Designing a minibinder for a DUF4286 family protein

This site asks a binder to cover greasy side chains while accommodating the charges beside them. The target, a DUF4286 family protein from Halobacteria, presents a hydrophobic patch where helix meets strand, bordered by acidic residues. Burying the patch is favorable, but any polar group buried with it needs a partner to replace lost water.

The target sequence, possibly one domain of the protein: MPDTHNVYEIEFDVPASRRDAFEEWLSEDIVEWVSHETIAYFQVFQNDTGMSPEVKFVFGFETLEEWATFVGSAAHEDAIESLSGLAENREAILWQRASVKLDETLDRPVGDGGTIRTNERHSADAVLSQ

The starting binder, 66 residues long: MEEFLREILKNMSYSQYFNFLTELIEEYQRVLRKIGSSEDKKELREEFKAFMREVFRIYRELQEEQ

Predicted starting complex, target first:
């Protein structure tokens, strides 16, 4: 997985009566959506437990500006319109990681807690189960 | 190619088929991102779309044969 600071997730369910149409959409129309030049990576998760959400699309973006361009694009608007007709319980969330990395000079035991902490952010999402 | 796809697809559950499609799309996006030429990107996109249509057609045919 590329290391990106902006992660856009879309979660939803696909009712059984719409599965054929959803599969057809996956075979053609989604291609234009995932081809957008702003996307750093794309990943799909499937939940086969009978629990919601059943599907999660994950898009990574290097910058917030690229995410904003993506969600304002015709490709995204078309995809969301299609999903509105195919899916239920759709939710979308943008996650942003702090991009500041610790270096060895930022010693952790110091007592000025509040101000030092503003430079210390790493996401557990970067700890990949891969 | 069609014989290869039929062999791969014929015993897939819906979940396996869905996972197969999404893995193809994920790999397509990874390859697309590495291409510098917009003309080459367009060519890959059209080739991938044609391939995905064949996968869908073959899967539907297999479902109807059951």
């Amino acid at each position: 997985m590329p290391d990106t600071h902006n992660v856009y997730e879309i979660e939803f369910d696909v009712p059984a009566s719409r599965r054929d149409a959803f599969e057809e959409w996956l075979s053609e129309d989604i291609v234009e959506w995932v081809s957008h030049e702003t996307i750093a990576y794309f990943q799909v998760f499937q939940n086969d437990t009978g629990m919601s959400p059943e599907v999660k699309f994950v898009f990574g973006f290097e910058t917030l500006e690229e995410w904003a361009t993506f969600v304002g694009s015709a490709a995204h608007e078309d995809a969301i319109e299609s999903l509105s007709g195919l899916a239920e319980n759709r939710e979308a969330i943008l996650w942003q990681r702090a991009s500041v990395k610790l270096d060895e000079t930022l010693d952790r035991p110091v007592g000025d807690g509040g101000t030092i902490r503003t430079n210390e952010r790493h996401s557990a999402d970067a700890v990949l189960s891969q | 190619m069609e014989e290869f796809l039929r062999e791969i697809l014929k015993n897939m559950s819906y979940s396996q088929y869905f996972n197969f499609l999404t893995e193809l799309i994920e790999e397509y996006q990874r390859v697309l991102r590495k291409i510098g030429s917009s003309e080459d990107k367009k060519e890959l996109r059209e080739e991938f779309k044609a391939f995905m249509r064949e996968v869908f057609r073959i899967y539907r045919e297999l479902q109807e044969e059951q």

All structures and binding changes here come from computation, not measurement. Each step makes two replacements in the running best, initially the starting design. The binder engages through its second helix (positions 14 to 33) and third (45 to 56). Residues belong to the binder unless labelled as the target's.

Step 1, I25S with K49I, is predicted to weaken binding greatly. I25 lies against target L26, I30, V34 and F42, while K49 forms a salt bridge with target E32. Serine is too small and polar to cover that patch, and isoleucine has no charge. The variant cannot be placed reliably, so these explanations remain tentative.

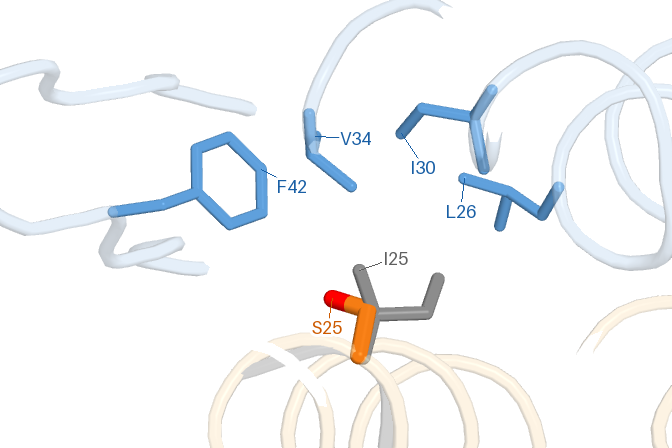
I25S overlaid on the earlier pose near target L26, I30, V34 and F42, with the old side chain gray, the new one orange and target residues blue. Throughout, dashed lines are the polar contacts of just the one model drawn; only those that persist from model to model count as bonds in the text.

Step 2, Y17F with Y28F, gives a much poorer predicted binder. Each replacement removes a hydroxyl. Position 17 loses steady contact with target E23. F28 still touches target V31 and S35, but gives up the hydrogen bond to S35 and the contact with target V34, a plausible source of the damage.

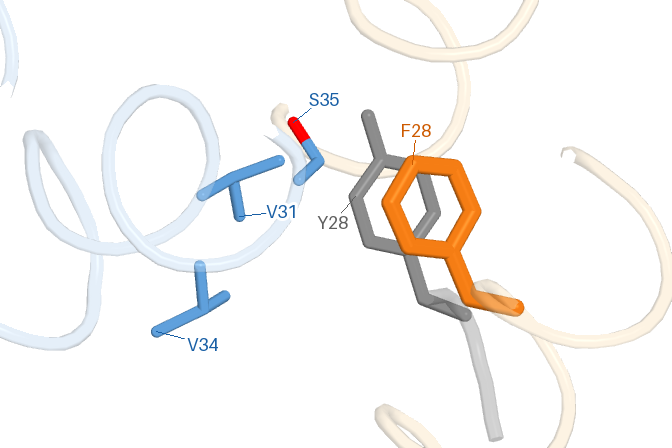
Y28F beside target V31, V34 and S35.

In step 3, R45I and F56K are expected to hurt badly. I45 trades a salt bridge with target E32 for contact with target S35. K56 leaves target E23 and pairs with target E24 and E28, while F18 loses target V44. New salt bridges may repay little when their partners are already well hydrated.

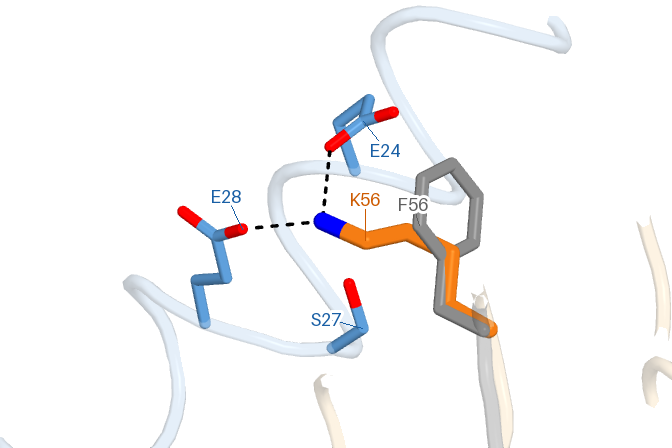
F56K near target E24, S27 and E28, with the old binder overlaid on the new pose.

Step 4 combines Y17P and F56Y and is predicted to diminish binding. Y56 keeps the old ring's contacts and adds a hydrogen bond to the backbone of target D20. P17 only grazes target E23, and Y14 loses target R19 and E23. Proline lacks the amide hydrogen that helices use and may distort this end of the second helix.

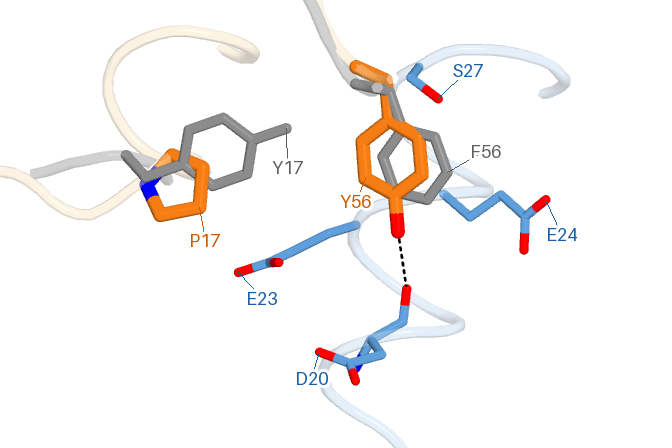
F56Y and Y17P with target D20, E23, E24 and S27.

Y17V and F18S, in step 5, make a far poorer predicted binder. V17 hardly reaches target E23. F18 nestles among target F22, L26, V44, Q46 and V55, whereas serine offers only a backbone hydrogen bond to Q46. Emptying that pocket is the likely cost.

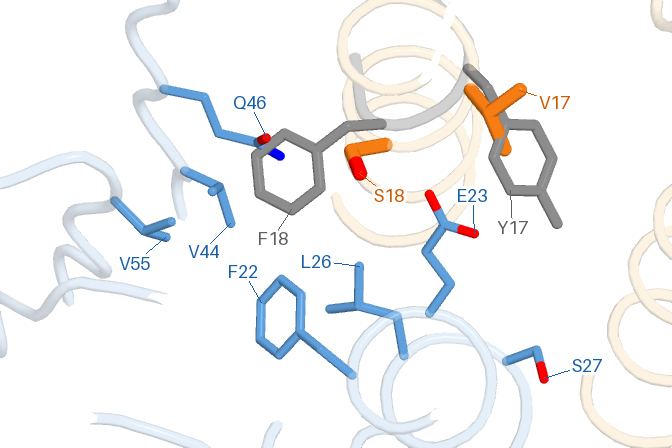
F18S and Y17V with target F22, E23, L26, V44, Q46 and V55.

Step 6, R53H with F56Y, leaves predicted binding about the same. Histidine gives up arginine's salt bridge with target E28, and Y56 covers target E23, E24 and S27 as phenylalanine does. The bridge seems dispensable, and the tolerance of Y56 points toward proline as the problem in step 4.

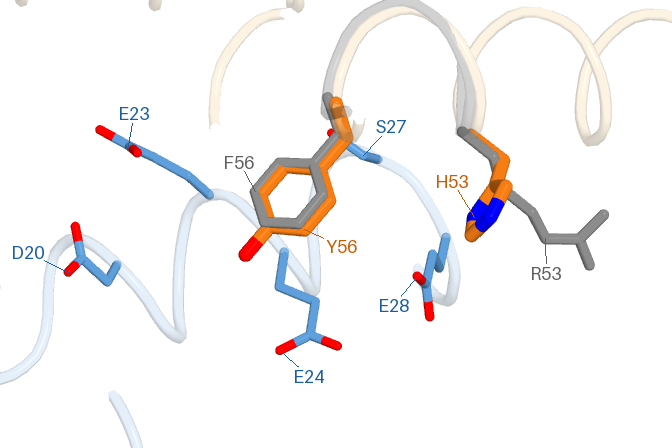
F56Y and R53H with target E23, E24, S27 and E28.

For step 7, E26D and R33N are predicted to weaken binding sharply. E26 rests on target F42 and Q43 and hydrogen bonds to the backbone of target V44; the shorter aspartate scarcely reaches them. N33 swaps packing on target A40 for a bond to its backbone. Q29 changes backbone partners and I25 loses target L26 and V34, suggesting that the helix shifts.

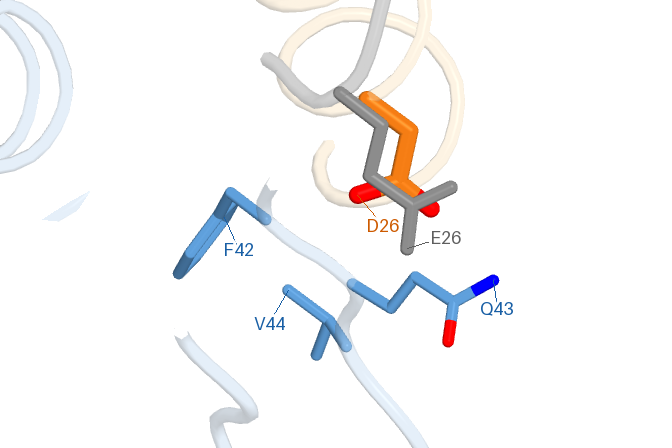
E26D beside target F42, Q43 and V44.

Step 8 brings F18Y and L32M, which are expected to hurt considerably. Y18 keeps target F22, L26 and Q46 but loses target V44 and V55, and methionine only brushes target S35, where leucine packs. The added hydroxyl may be unwelcome in the greasy pocket.

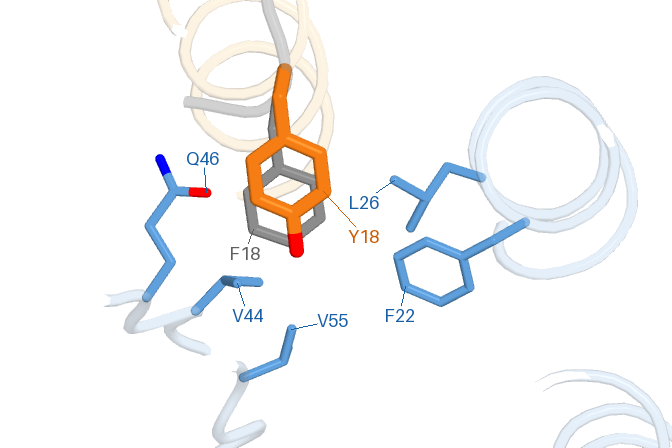
F18Y among target F22, L26, V44, Q46 and V55.

Step 9, F18Y with M52L, yields a poorer predicted binder. Leucine preserves methionine's contact with target S27, while Y18 again loses both valines. As in step 8, S15 loses its backbone hydrogen bond to target Q46. The repetition suggests that the pocket prefers an unadorned phenyl ring.

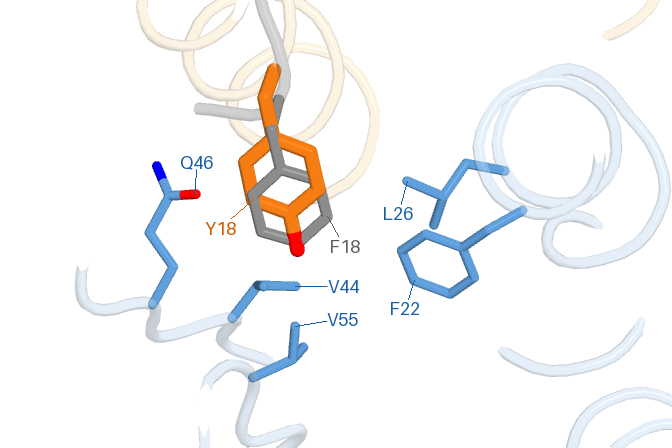
F18Y with target F22, L26, V44, Q46 and V55.

In step 10, E26Q and F48I are predicted to diminish binding greatly. Glutamine retains the bond to the backbone of target V44, and I48, like phenylalanine, touches target V31. These local contacts do not explain the drop. Y28, however, loses target V34 and its bond to target S35, echoing step 2.

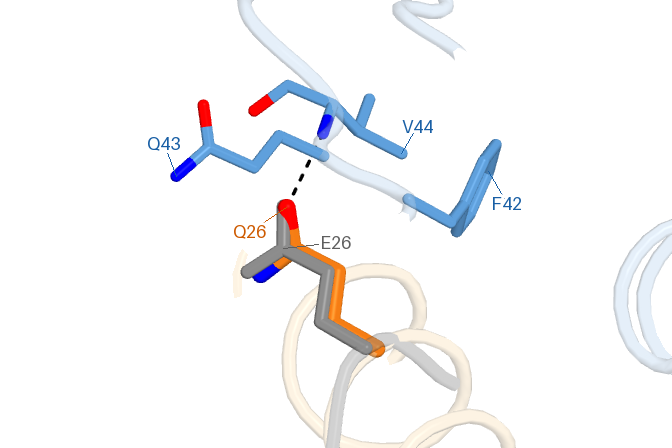
E26Q beside target F42, Q43 and V44.

Step 11, E26D with F56I, produces no clear change in predicted binding. This time aspartate reaches the backbone of target V44, though it loses target F42. I56 keeps only target E23, to which Y14 and Y17 gain hydrogen bonds. Aspartate can therefore be tolerated, so step 7 may owe more to R33N or to the combination.

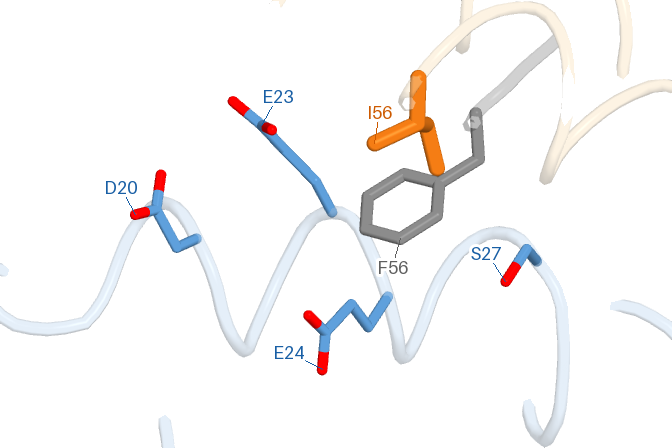
F56I near target D20, E23, E24 and S27.

Step 12, I25L with Q29V, is predicted to strengthen binding. L25 narrows isoleucine's contacts to target I30. V29 gives up glutamine's hydrogen bond to the backbone of target I39, keeps target Y41 and F42, and gains target V34. A nonpolar residue may suit this hydrophobic edge better, although the two effects cannot be separated. Both replacements enter the running best.

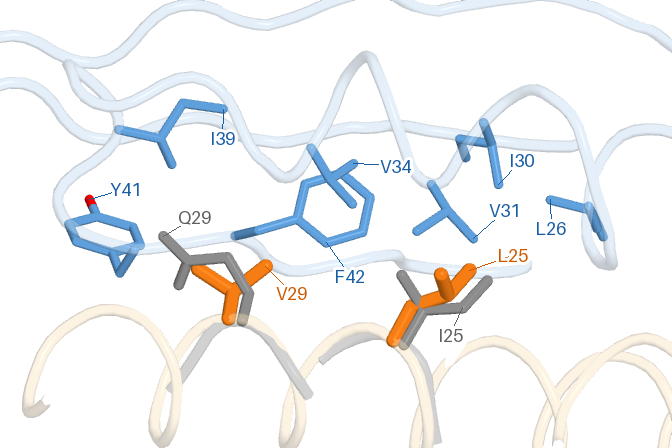
Q29V and I25L with target I30, V34, I39, Y41 and F42.

With E26I and K49Y in step 13, predicted binding holds roughly level. I26 retains only target F42 and cannot form the side-chain hydrogen bond. Y49 leaves target V31 and E32 for target S27 and E28, hydrogen bonding to the latter. New bonds from Y14 and Y17 to target E23 may offset the losses. Neither replacement is kept.

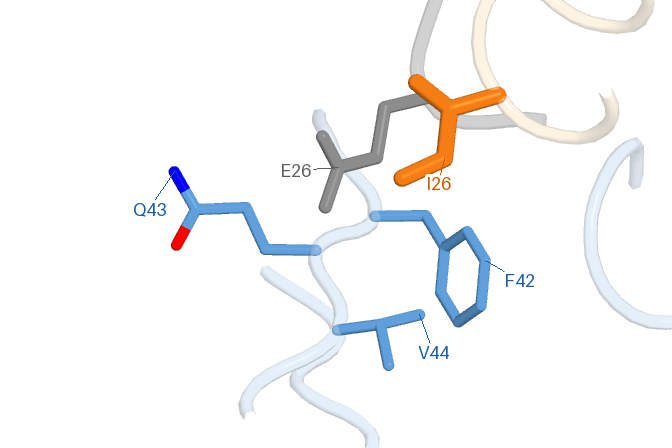
E26I beside target F42, Q43 and V44.

Step 14, Y14H with Y17F, gives a better predicted binder. Histidine stays against target R19 and turns tyrosine's packing on target E23 into a hydrogen bond, a sensible match for a carboxylate. F17 maintains contact with E23. Its presence here makes Y28F the likelier culprit in step 2, though the background differs. Both replacements join the running best.

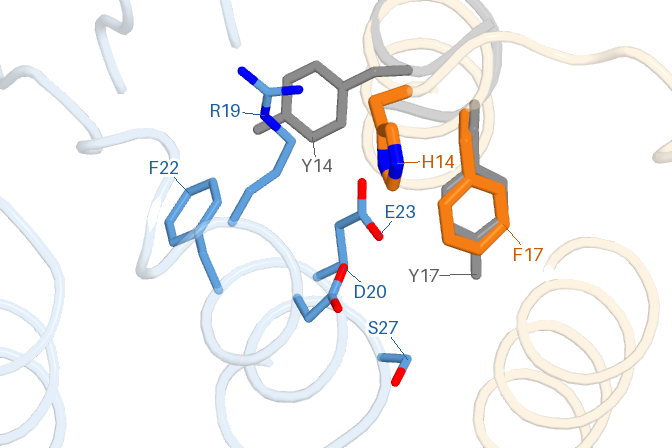
Y14H and Y17F with target R19, D20, F22 and E23.

L32R and F56L, in step 15, make little difference to predicted binding. Arginine keeps leucine's contact with target S35 and adds a bond to its backbone. L56 retains target E24 and S27 but releases target E23, which pairs with R60. These exchanges appear to balance.

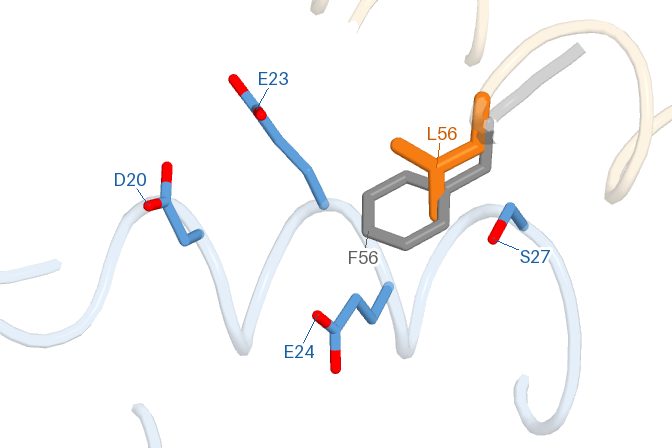
F56L near target D20, E23, E24 and S27.

Step 16 pairs S15R with F56L and leaves predicted binding essentially unchanged. In the running best, S15 hydrogen bonds to target Q46 and D48; arginine substitutes a salt bridge with D48. L56 and R60 behave as in step 15. Extra charge pairing again brings no evident net gain.

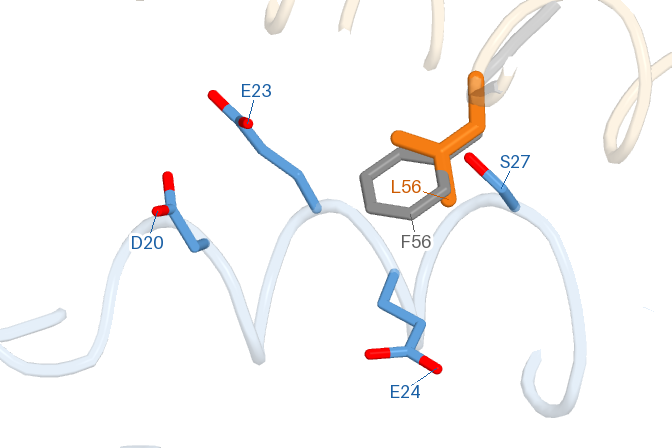
F56L with target D20, E23, E24 and S27.

In step 17, L21F and L32K are expected to hurt. F21 adds target S27 to leucine's contact with target L26, and K32 stays on target S35. Yet H14 loses target R19, F17 loses target E23 and M52 loses target S27. The larger ring may crowd its neighbors.

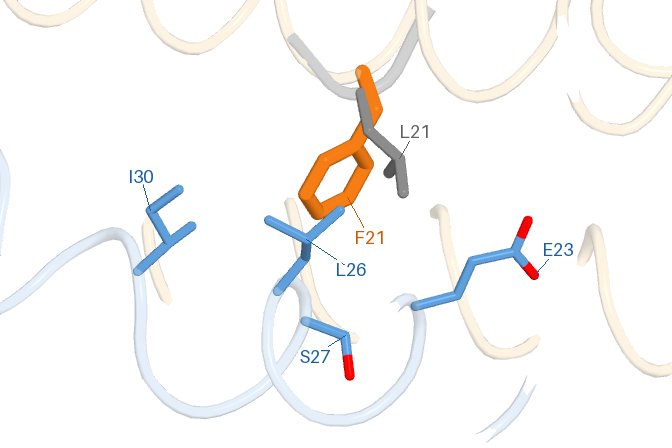
L21F near target E23, L26, S27 and I30.

Step 18, E26Y with F56V, is predicted to weaken binding. Y26 touches only target Q43, losing target F42 and the bond to target V44. Valine keeps just target S27 of phenylalanine's three partners. R60 again pairs with target E23, apparently without making up for the reduced coverage.

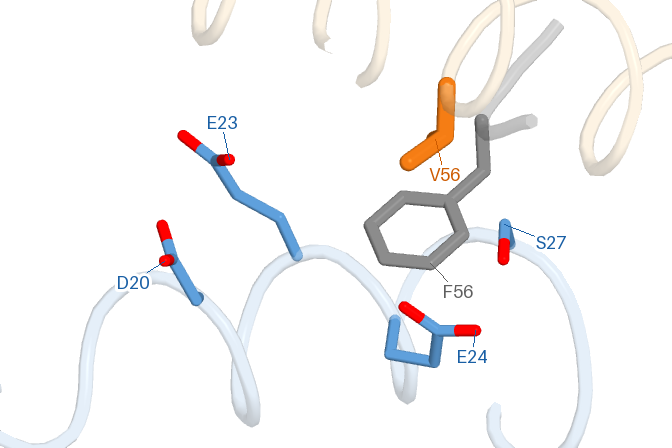
F56V near target D20, E23, E24 and S27.

The best design overall comes from step 14 and carries Y14H, Y17F, I25L and Q29V. It is a far better predicted binder than the start, with a confidently modelled interface.

Its sequence: MEEFLREILKNMSHSQFFNFLTELLEEYVRVLRKIGSSEDKKELREEFKAFMREVFRIYRELQEEQ

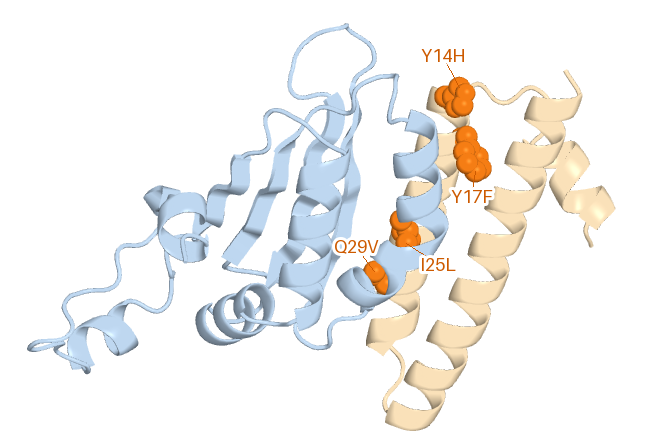
The final complex, with the target pale blue, the binder pale orange and side chains that differ from the start as orange spheres.

For this target, the predictions favor a nonpolar center on the second helix: phenylalanine at 18 in the pocket lined by target F22, L26, V44 and V55, leucine at 21 on target L26, and leucine at 25 with valine at 29 over target I30, V34 and F42. Around it, they favor histidine at 14 and phenylalanine at 17 against target E23, and tyrosine at 28 bonding to target S35. E26 bonds to the target's strand backbone but can be replaced in some combinations. Position 56 accepts an aromatic ring, leucine or isoleucine.

The predictions argue against serine at 18 or 25, tyrosine at 18, proline at 17, added bulk at 21 and loss of the hydroxyl at 28, with the caution that each is tested alongside another replacement. Despite the target's acidic rim, they give no clear reward for adding salt bridges.